The target was adenosylcobinamide kinase from Christensenella.

Target sequence: MGNILFITGGARSGKSSHAEEIARQYRDVAYIATGIVTDDEMKLRVQRHQEQRPQEWTTYEEPYDIARVIRSHSHETYLIDCVTVYITNLLLKEKENWDSDILERSEQMQLENAVEKKIRELVLAMKECGGNFIVVSNEVGLGLVPAYPLGRVFRDAVGRANQMIAAEAAQVYLSVSGVLLPLKGKEEEI

Starting minibinder sequence: HEQSVYEAILVAYGFRNYLEDNPELKENGKEFSDKEILAKLQEIAKEKGYDIEVTPKNLSSMLLVLEQLDILEAVEPDEDGTPMFRPL

Predicted structure:
């Protein structure tokens, strides 16, 4: 059974830096990058970011199926950065009509359910595979309500995904202004 | 489907390059309306020869991409309810 440490927080809250700092405690780290790399210029930007991380970490670029990477490898620790980009990728891939900016309620529910299925697969993979899972996501409950339809679907999908991951996590932290606030699993530190 | 998502991300990175080529926009706190974003994305897609058409009907998808790639961030809508964004 895997151990899940979940870090959520606002944009630029330091959550990725904290997640990386925690991951440095381990020797065998798989970094799962969810960003889609599209051209040579982006490859160079990704490479510069990788050079700031320990060279011994293994990097997987996986925008659409994190669970597959987890089930097909055997690392001590996985750093998943991040769930919100993963959900963005999933929503854009699952839209039936790319050229529609108006979503009926039933269409919104279908997108949310497809994302939930992928998040459930991710959670099951982390629970069933051994190792440590450091999972980064965005907190969406404190931000502006998006003024556009897909933004609202995204906010709801991320909120639901965060609840699903947090429910199975052994530890949950909120990153605020570069400081981690424990929300779950801190009893021994008091 | 996958090719459309791929090209949408390419167009979004084109917008980031536009911001990097015009750093005063971030320095001055320029706020873009959704219409201004649409027009620039259409220009970028055309200049790069991508097959994706950026239209009012798919702008919501482009806005999501731009936000999630940390290229733009949503700010308060204007007085008419127009979605407004600023460079990150």
């Amino acid at each position: 059974m895997g151990n899940i440490l979940f870090i959520t927080g606002g944009a630029r809250s330091g959550k990725s830096s904290h997640a990386e700092e925690i991951a440095r405690q381990y020797r065998d780290v798989a970094y799962i990058a969810t960003g889609i790399v599209t051209d040579d210029e982006m490859k160079l930007r990704v490479q510069r970011h990788q050079e700031q991380r320990p060279q011994e970490w293994t990097t997987y670029e996986e925008p659409y199926d994190i669970a597959r990477v987890i089930r097909s490898h055997s690392h001590e620790t996985y750093l998943i950065d991040c769930v919100t980009v993963y959900i963005t990728n999933l929503l854009l891939k699952e839209k039936e009509n790319w050229d529609s900016d108006i979503l009926e309620r039933s269409e919104q529910m279908q997108l949310e359910n497809a994302v939930e299925k992928k998040i459930r697969e991710l959670v099951l993979a982390m629970k069933e595979c051994g190792g440590n899972f450091i999972v980064v996501s965005n907190e969406v409950g404190l931000g502006l309500v998006p003024a556009y339809p897909l933004g609202r679907v995204f906010r709801d999908a991320v909120g639901r995904a965060n609840q699903m991951i947090a429910a199975e996590a052994a530890q949950v932290y909120l990153s605020v202004s570069g400081v981690l606030l424990p929300l779950k699993g801190k009893e021994e530190e008091i | 489907h996958e090719q459309s998502v791929y090209e949408a991300i390419l167009v979004a990175y084109g917008f980031r390059n536009y911001l990097e080529d015009n750093p005063e926009l971030k320095e001055n706190g320029k706020e873009f309306s959704d219409k201004e974003i649409l027009a620039k994305l259409q220009e970028i897609a055309k200049e790069k020869g991508y097959d994706i058409e950026v239209t009012p009907k798919n702008l919501s998808s482009m806005l999501l991409v731009l936000e999630q790639l940390d290229i733009l961030e949503a700010v308060e809508p204007d007085e008419d309810g127009t979605p407004m964004f600023r460079p990150l």

All structures and changes in binding described here were computed, and none was confirmed by measurement.

## Round 1: K57N

The prediction for K57N was that binding held steady. In a binder loop, K57 had made a backbone-to-backbone hydrogen bond with target D101, whereas asparagine rested against target D99. The lysine's charge therefore seemed dispensable. The starting design remained the template, the best design so far, on which each new swap was made.

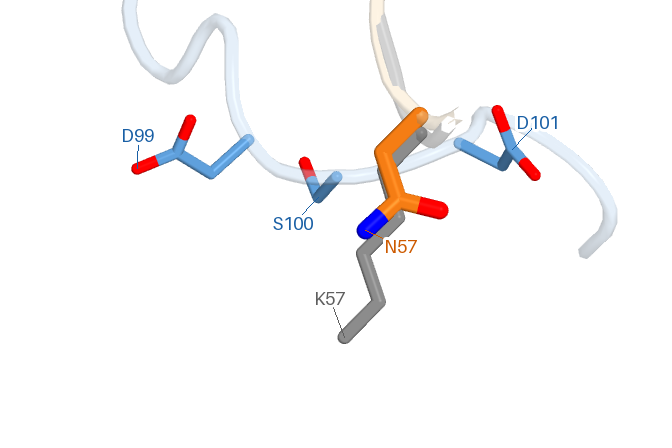
K57N beside target D99, S100 and D101, with the old side chain in gray, the new one in orange and target residues in blue. In every panel, a dashed line is a polar contact in that particular model; the text follows the consensus of the predictions, so the two can differ.

## Round 2: S61V and Q68E

S61V with Q68E yielded a binder predicted to grip less firmly than the template. In binder helix 4, S61 had touched target W98, and Q68 had lain against target T88 and F154. The variant could not be placed reliably on the target. A charge beside the phenylalanine may have been costly, but the two swaps were not separated.

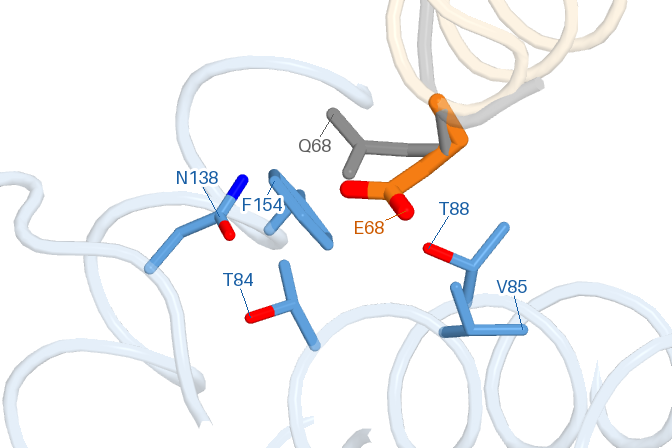
Q68E near target T88, N138 and F154.

## Round 3: Y6K

The Y6K variant was predicted to bind about as well as the template. In binder helix 1, Y6 had packed against target T38 and hydrogen-bonded to its backbone. Lysine kept only the packing, suggesting that the bond contributed little. Y6 was retained.

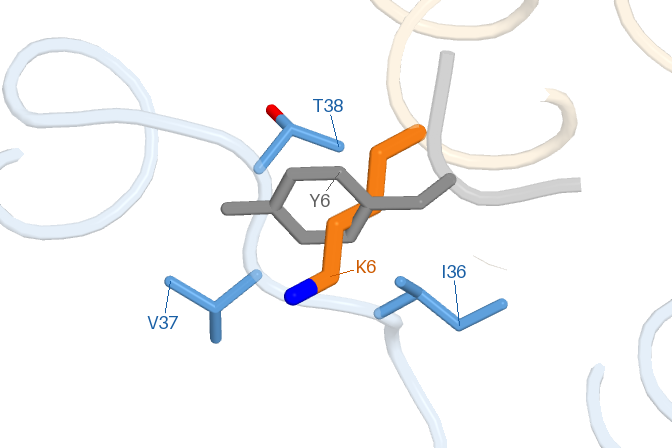
Y6K beside target I36, V37 and T38.

## Round 4: L59R and L64Q

For the variant carrying L59R and L64Q, predicted affinity fell far below the template's. In helix 4, L59 had only grazed target D101, while L64 had nestled among target T88, L150 and F154. No dependable complex emerged. A polar amide plausibly suited that largely hydrophobic patch poorly, although the arginine may also have contributed.

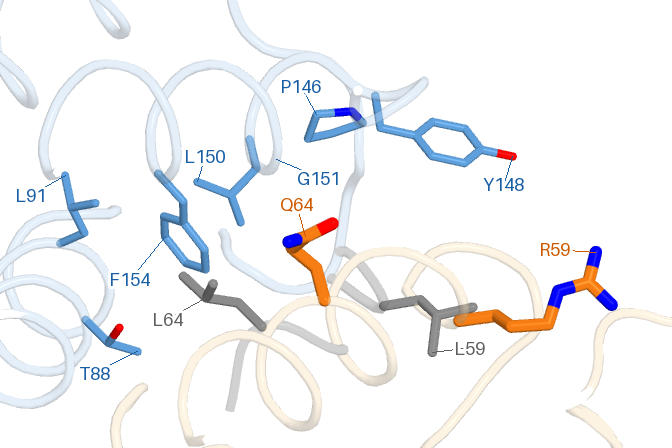
L64Q and L59R with target T88, Y148, L150 and F154.

## Round 5: H1K

Under H1K, computed affinity scarcely moved. The binder's N-terminal histidine had leaned on target E96, whereas lysine merely brushed target K93. Elsewhere, binder E20 came near the similarly charged target E41. These shifts had no evident net effect, and the swap was not kept.

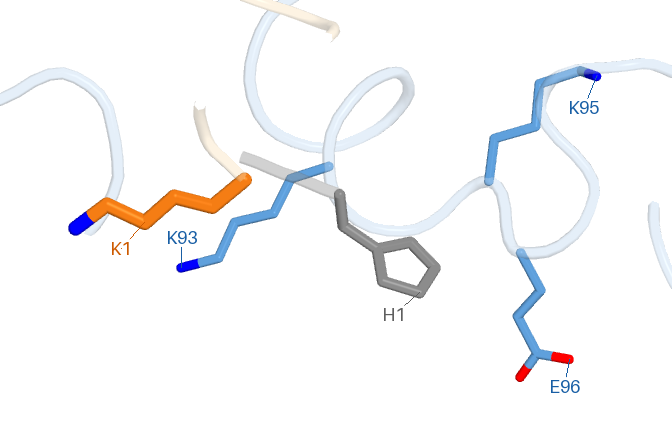
H1K near target K93, K95 and E96.

## Round 6: L64V and A74Y

With L64V and A74Y, the binder was expected to bind less tightly. A74, in binder strand 1, had hardly reached target L144, and the variant's placement was uncertain. Valine preserved the hydrophobicity of L64 but may have been too short to span target T88, L150 and F154. Alternatively, the bulky tyrosine may have fitted poorly.

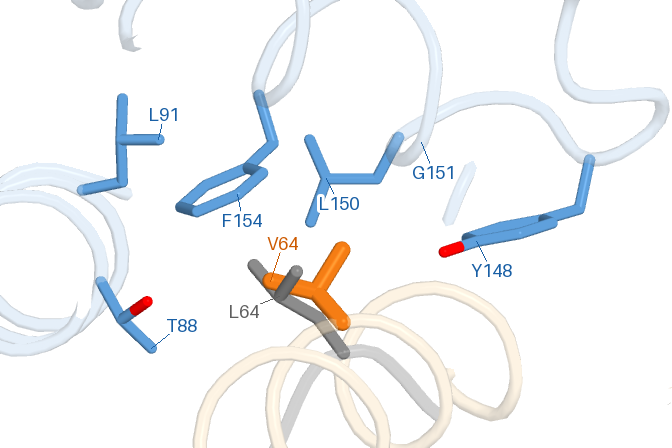
L64V among target T88, L150 and F154.

## Round 7: V5L and L64G

The computed verdict on V5L with L64G was that binding deteriorated. V5, in helix 1, had sat against target L92. Leucine added bulk there, while glycine removed the side chain facing target L150 and F154 and could have loosened helix 4. Without a reliable complex, either explanation remained tentative.

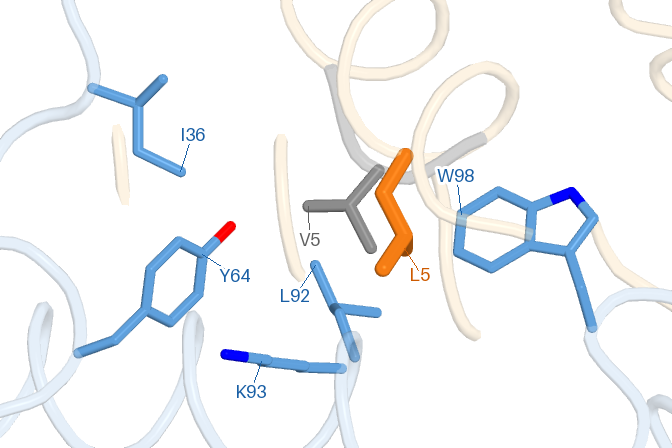
V5L near target Y64, L92 and K93, with the variant overlaid on the earlier design's pose.

## Round 8: Q3E

Q3E gave a binder modelled to grip about as firmly as the template. Neither residue at this helix 1 position made lasting contact with the target, which probably explained the indifference. Q3 stayed.

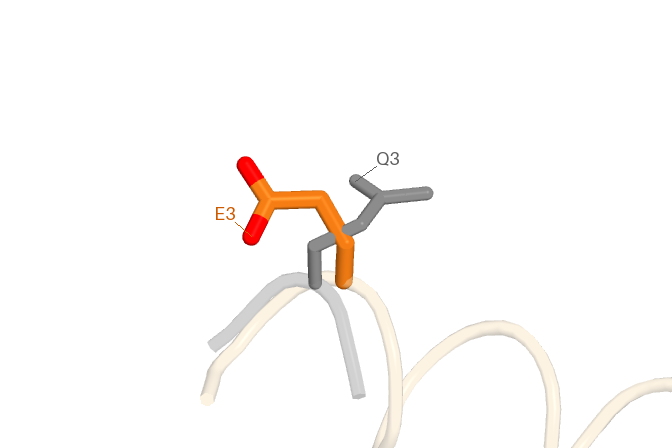
Q3E, with no target residue close enough to be drawn.

## Round 9: K57I

The K57I variant was predicted to bind far worse. K57 had bonded to target D101 through the backbone, and no trustworthy arrangement was found for its replacement. Since asparagine had been tolerated, lost charge was an unlikely cause. The hydrophobic, β-branched isoleucine may instead have suited the loop's shape or its polar surroundings badly.

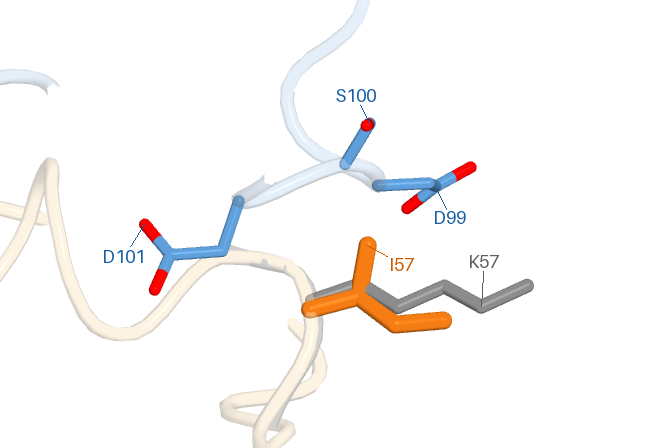
K57I beside target D99, S100 and D101.

## Round 10: V5F and E67N

For V5F with E67N, modelled affinity dropped relative to the template. V5 had contacted target L92, and E67, in helix 4, had packed against and hydrogen-bonded to target Y148. The new contacts were unresolved. Phenylalanine may have crowded its site, or the shorter asparagine may have failed to reach the tyrosine.

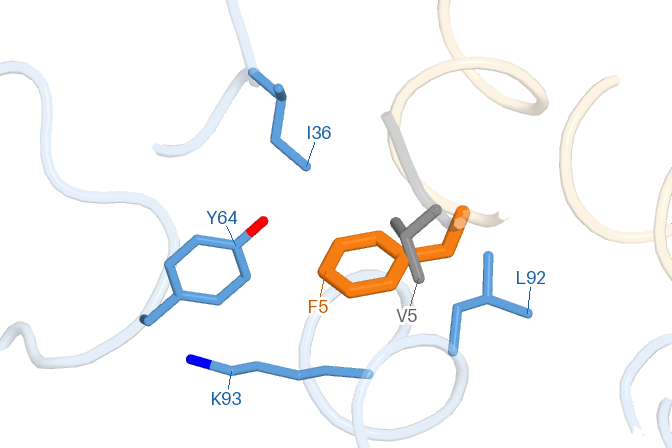
V5F among target I36, Y64, L92 and K93.

## Round 11: K57H

Under K57H, predicted affinity was essentially unchanged. Histidine preserved the backbone hydrogen bond with target D101 and also touched target D99, while binder E73 gained a salt bridge to target R12. The loop again appeared to accept a polar replacement, but the template kept K57.

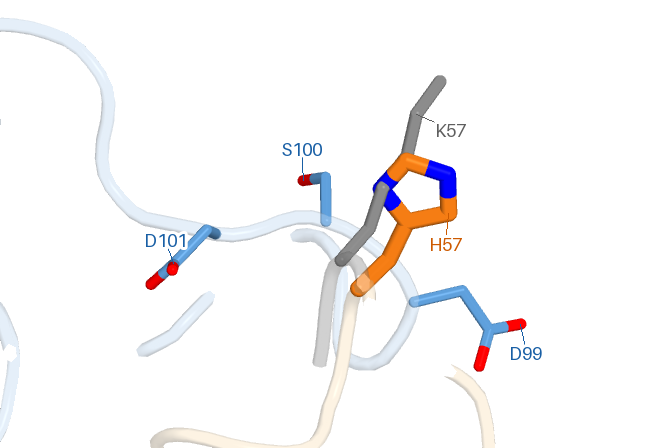
K57H beside target D99, S100 and D101.

## Round 12: I9W

With I9W, the binder was expected to bind far more tightly. In helix 1, I9 had rested on target I36 and T38. Tryptophan packed against target G35, I36, V85 and N89 and hydrogen-bonded to N89. Its large ring apparently bridged a target loop and helix, supplying both nonpolar surface and a hydrogen-bond donor.

Nearby, binder S4 gained contact with target E96, and binder V5 with target Y64 and N89, although binder S60 lost a hydrogen bond to target D101. The I9W variant became the template.

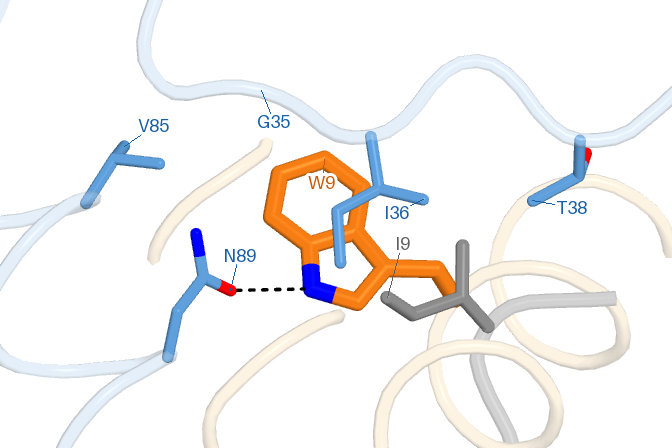
I9W among target G35, I36, T38, V85 and N89.

## Round 13: L63S and L64Y

The prediction for L63S with L64Y was that binding deteriorated sharply. In helix 4, L63 had lain against target Y148, next to the patch occupied by L64. The variant had no convincing bound position. Serine may have given up hydrophobic packing, and tyrosine may have overfilled the adjoining site.

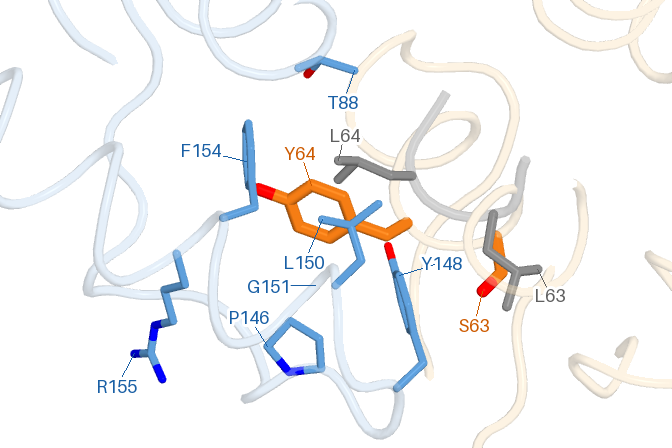
L64Y and L63S near target T88, Y148, L150 and F154, with the variant overlaid on the earlier design's pose.

## Round 14: E2W and E20Y

E2W with E20Y produced a binder predicted to hold the target about as firmly as the template did. In helix 1, E2 had touched target Y64 and formed a salt bridge with target K93, while E20 had paired with target R45. W2 instead packed against target K95 and E96 and hydrogen-bonded to the K95 backbone, and Y20 only skimmed target R48.

Among other shifts, binder R16 gained a salt bridge to target E41, and binder S4 lost contact with target E96. Gains and losses seemingly balanced, and neither swap was adopted.

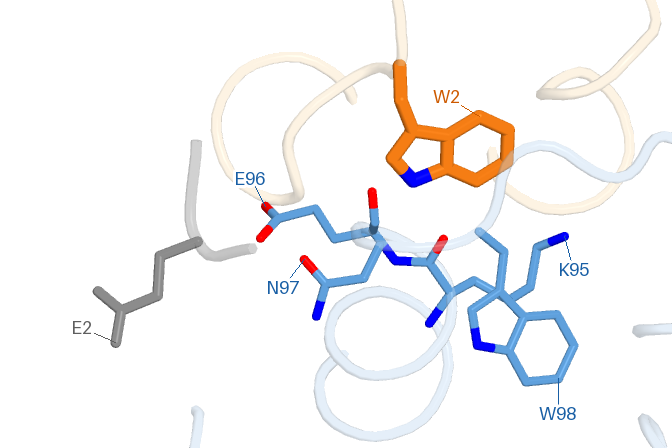
E2W near target K95, E96, N97 and W98, with the old binder overlaid on the new pose.

## Round 15: H1S and W9Y

The variant with H1S and W9Y was predicted to bind better than the template. S1 kept the histidine's backbone hydrogen bonds to target K93 and E96 and replaced its packing against E96 with a side-chain hydrogen bond. Y9 no longer packed against target V85 but retained contact with G35, I36 and N89, including the hydrogen bond to N89.

Binder Y6 gained packing against target I36 while losing its bond to the T38 backbone, and binder N17 lost a bond to target E41. The benefit could have come from the serine's new bond, the slimmer aromatic ring, or both. The pair entered the template together.

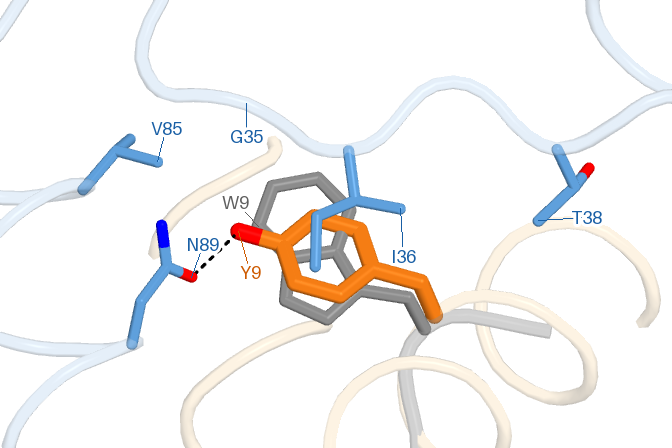
W9Y among target G35, I36, V85 and N89.

## Round 16: D70E

For D70E, computed affinity stayed about level. In a binder loop, D70 had made only glancing contact with target A11 and R12. The longer glutamate packed against A11 and formed a salt bridge with target K15. These added contacts did not explain the flat result, and D70 was retained.

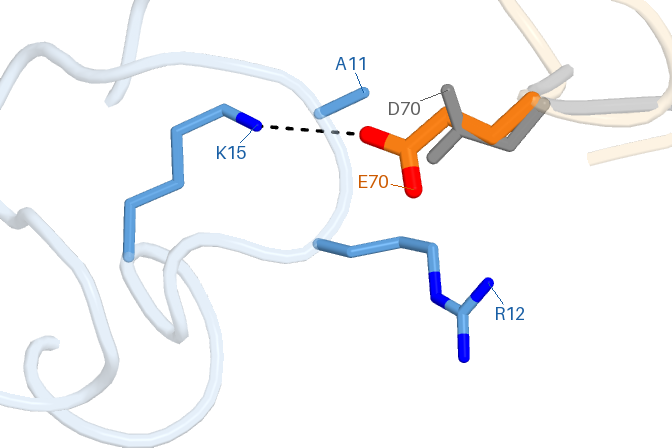
D70E near target A11, R12 and K15.

## Round 17: K57W and L64A

Under K57W and L64A, predicted affinity moved steeply downward. In this template, K57 had touched target N97, shared a backbone hydrogen bond with target W98 and formed a salt bridge with target D99. The variant could not be positioned with confidence. Tryptophan could not supply that salt bridge, and alanine probably left the patch at target T88, L150 and F154 underfilled, but their separate costs were unknown.

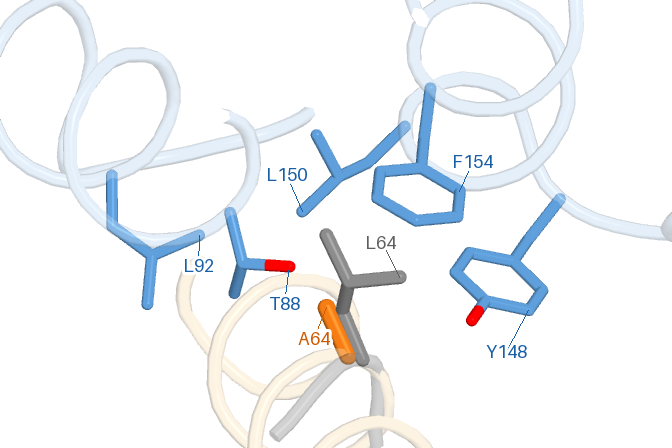
L64A among target T88, L150 and F154, with the variant overlaid on the earlier design's pose.

## Round 18: N58Y

With N58Y, the binder was expected to bind less tightly. N58, in helix 4, had lightly brushed target E96 and N97. Tyrosine packed against E96, but binder S4 lost its hydrogen bond and packing there, and binder K57 lost its salt bridge to target D99. The ring apparently displaced more useful interactions, and the swap was dropped.

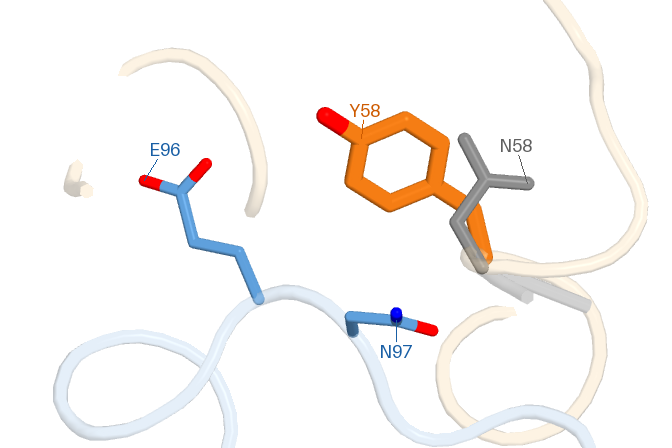
N58Y beside target E96 and N97.

## The resulting design

The best design overall was the template from round 15, which differed from the start by H1S and I9Y. It was predicted to bind far better than the start, with a confidently modelled interface.

Final sequence: SEQSVYEAYLVAYGFRNYLEDNPELKENGKEFSDKEILAKLQEIAKEKGYDIEVTPKNLSSMLLVLEQLDILEAVEPDEDGTPMFRPL

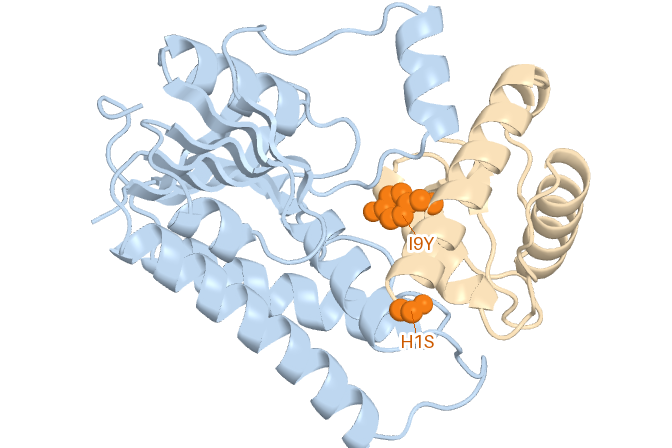
The whole final complex, with the target in pale blue, the binder in pale orange and side chains that differ from the start as orange spheres.

The predictions most clearly favored an aromatic side chain with a hydrogen-bond donor at binder position 9, where tryptophan or tyrosine covered target G35 and I36 and bonded to N89. Tyrosine came out ahead when accompanied by serine at position 1, which joined binder S4 in bonding to target E96. At binder position 57, facing the acidic target loop around D99, they favored a polar residue such as lysine, asparagine or histidine.

They also favored keeping binder L64 against target T88, L150 and F154, the compact V5 against target L92, the hydrophobic L63 and hydrogen-bonding E67 at target Y148, and the neutral Q68 beside target F154. Every variant altering these residues had weaker predicted binding, although each carried a second swap. The changes most clearly disfavored on their own were isoleucine at binder position 57 and a bulky tyrosine at position 58.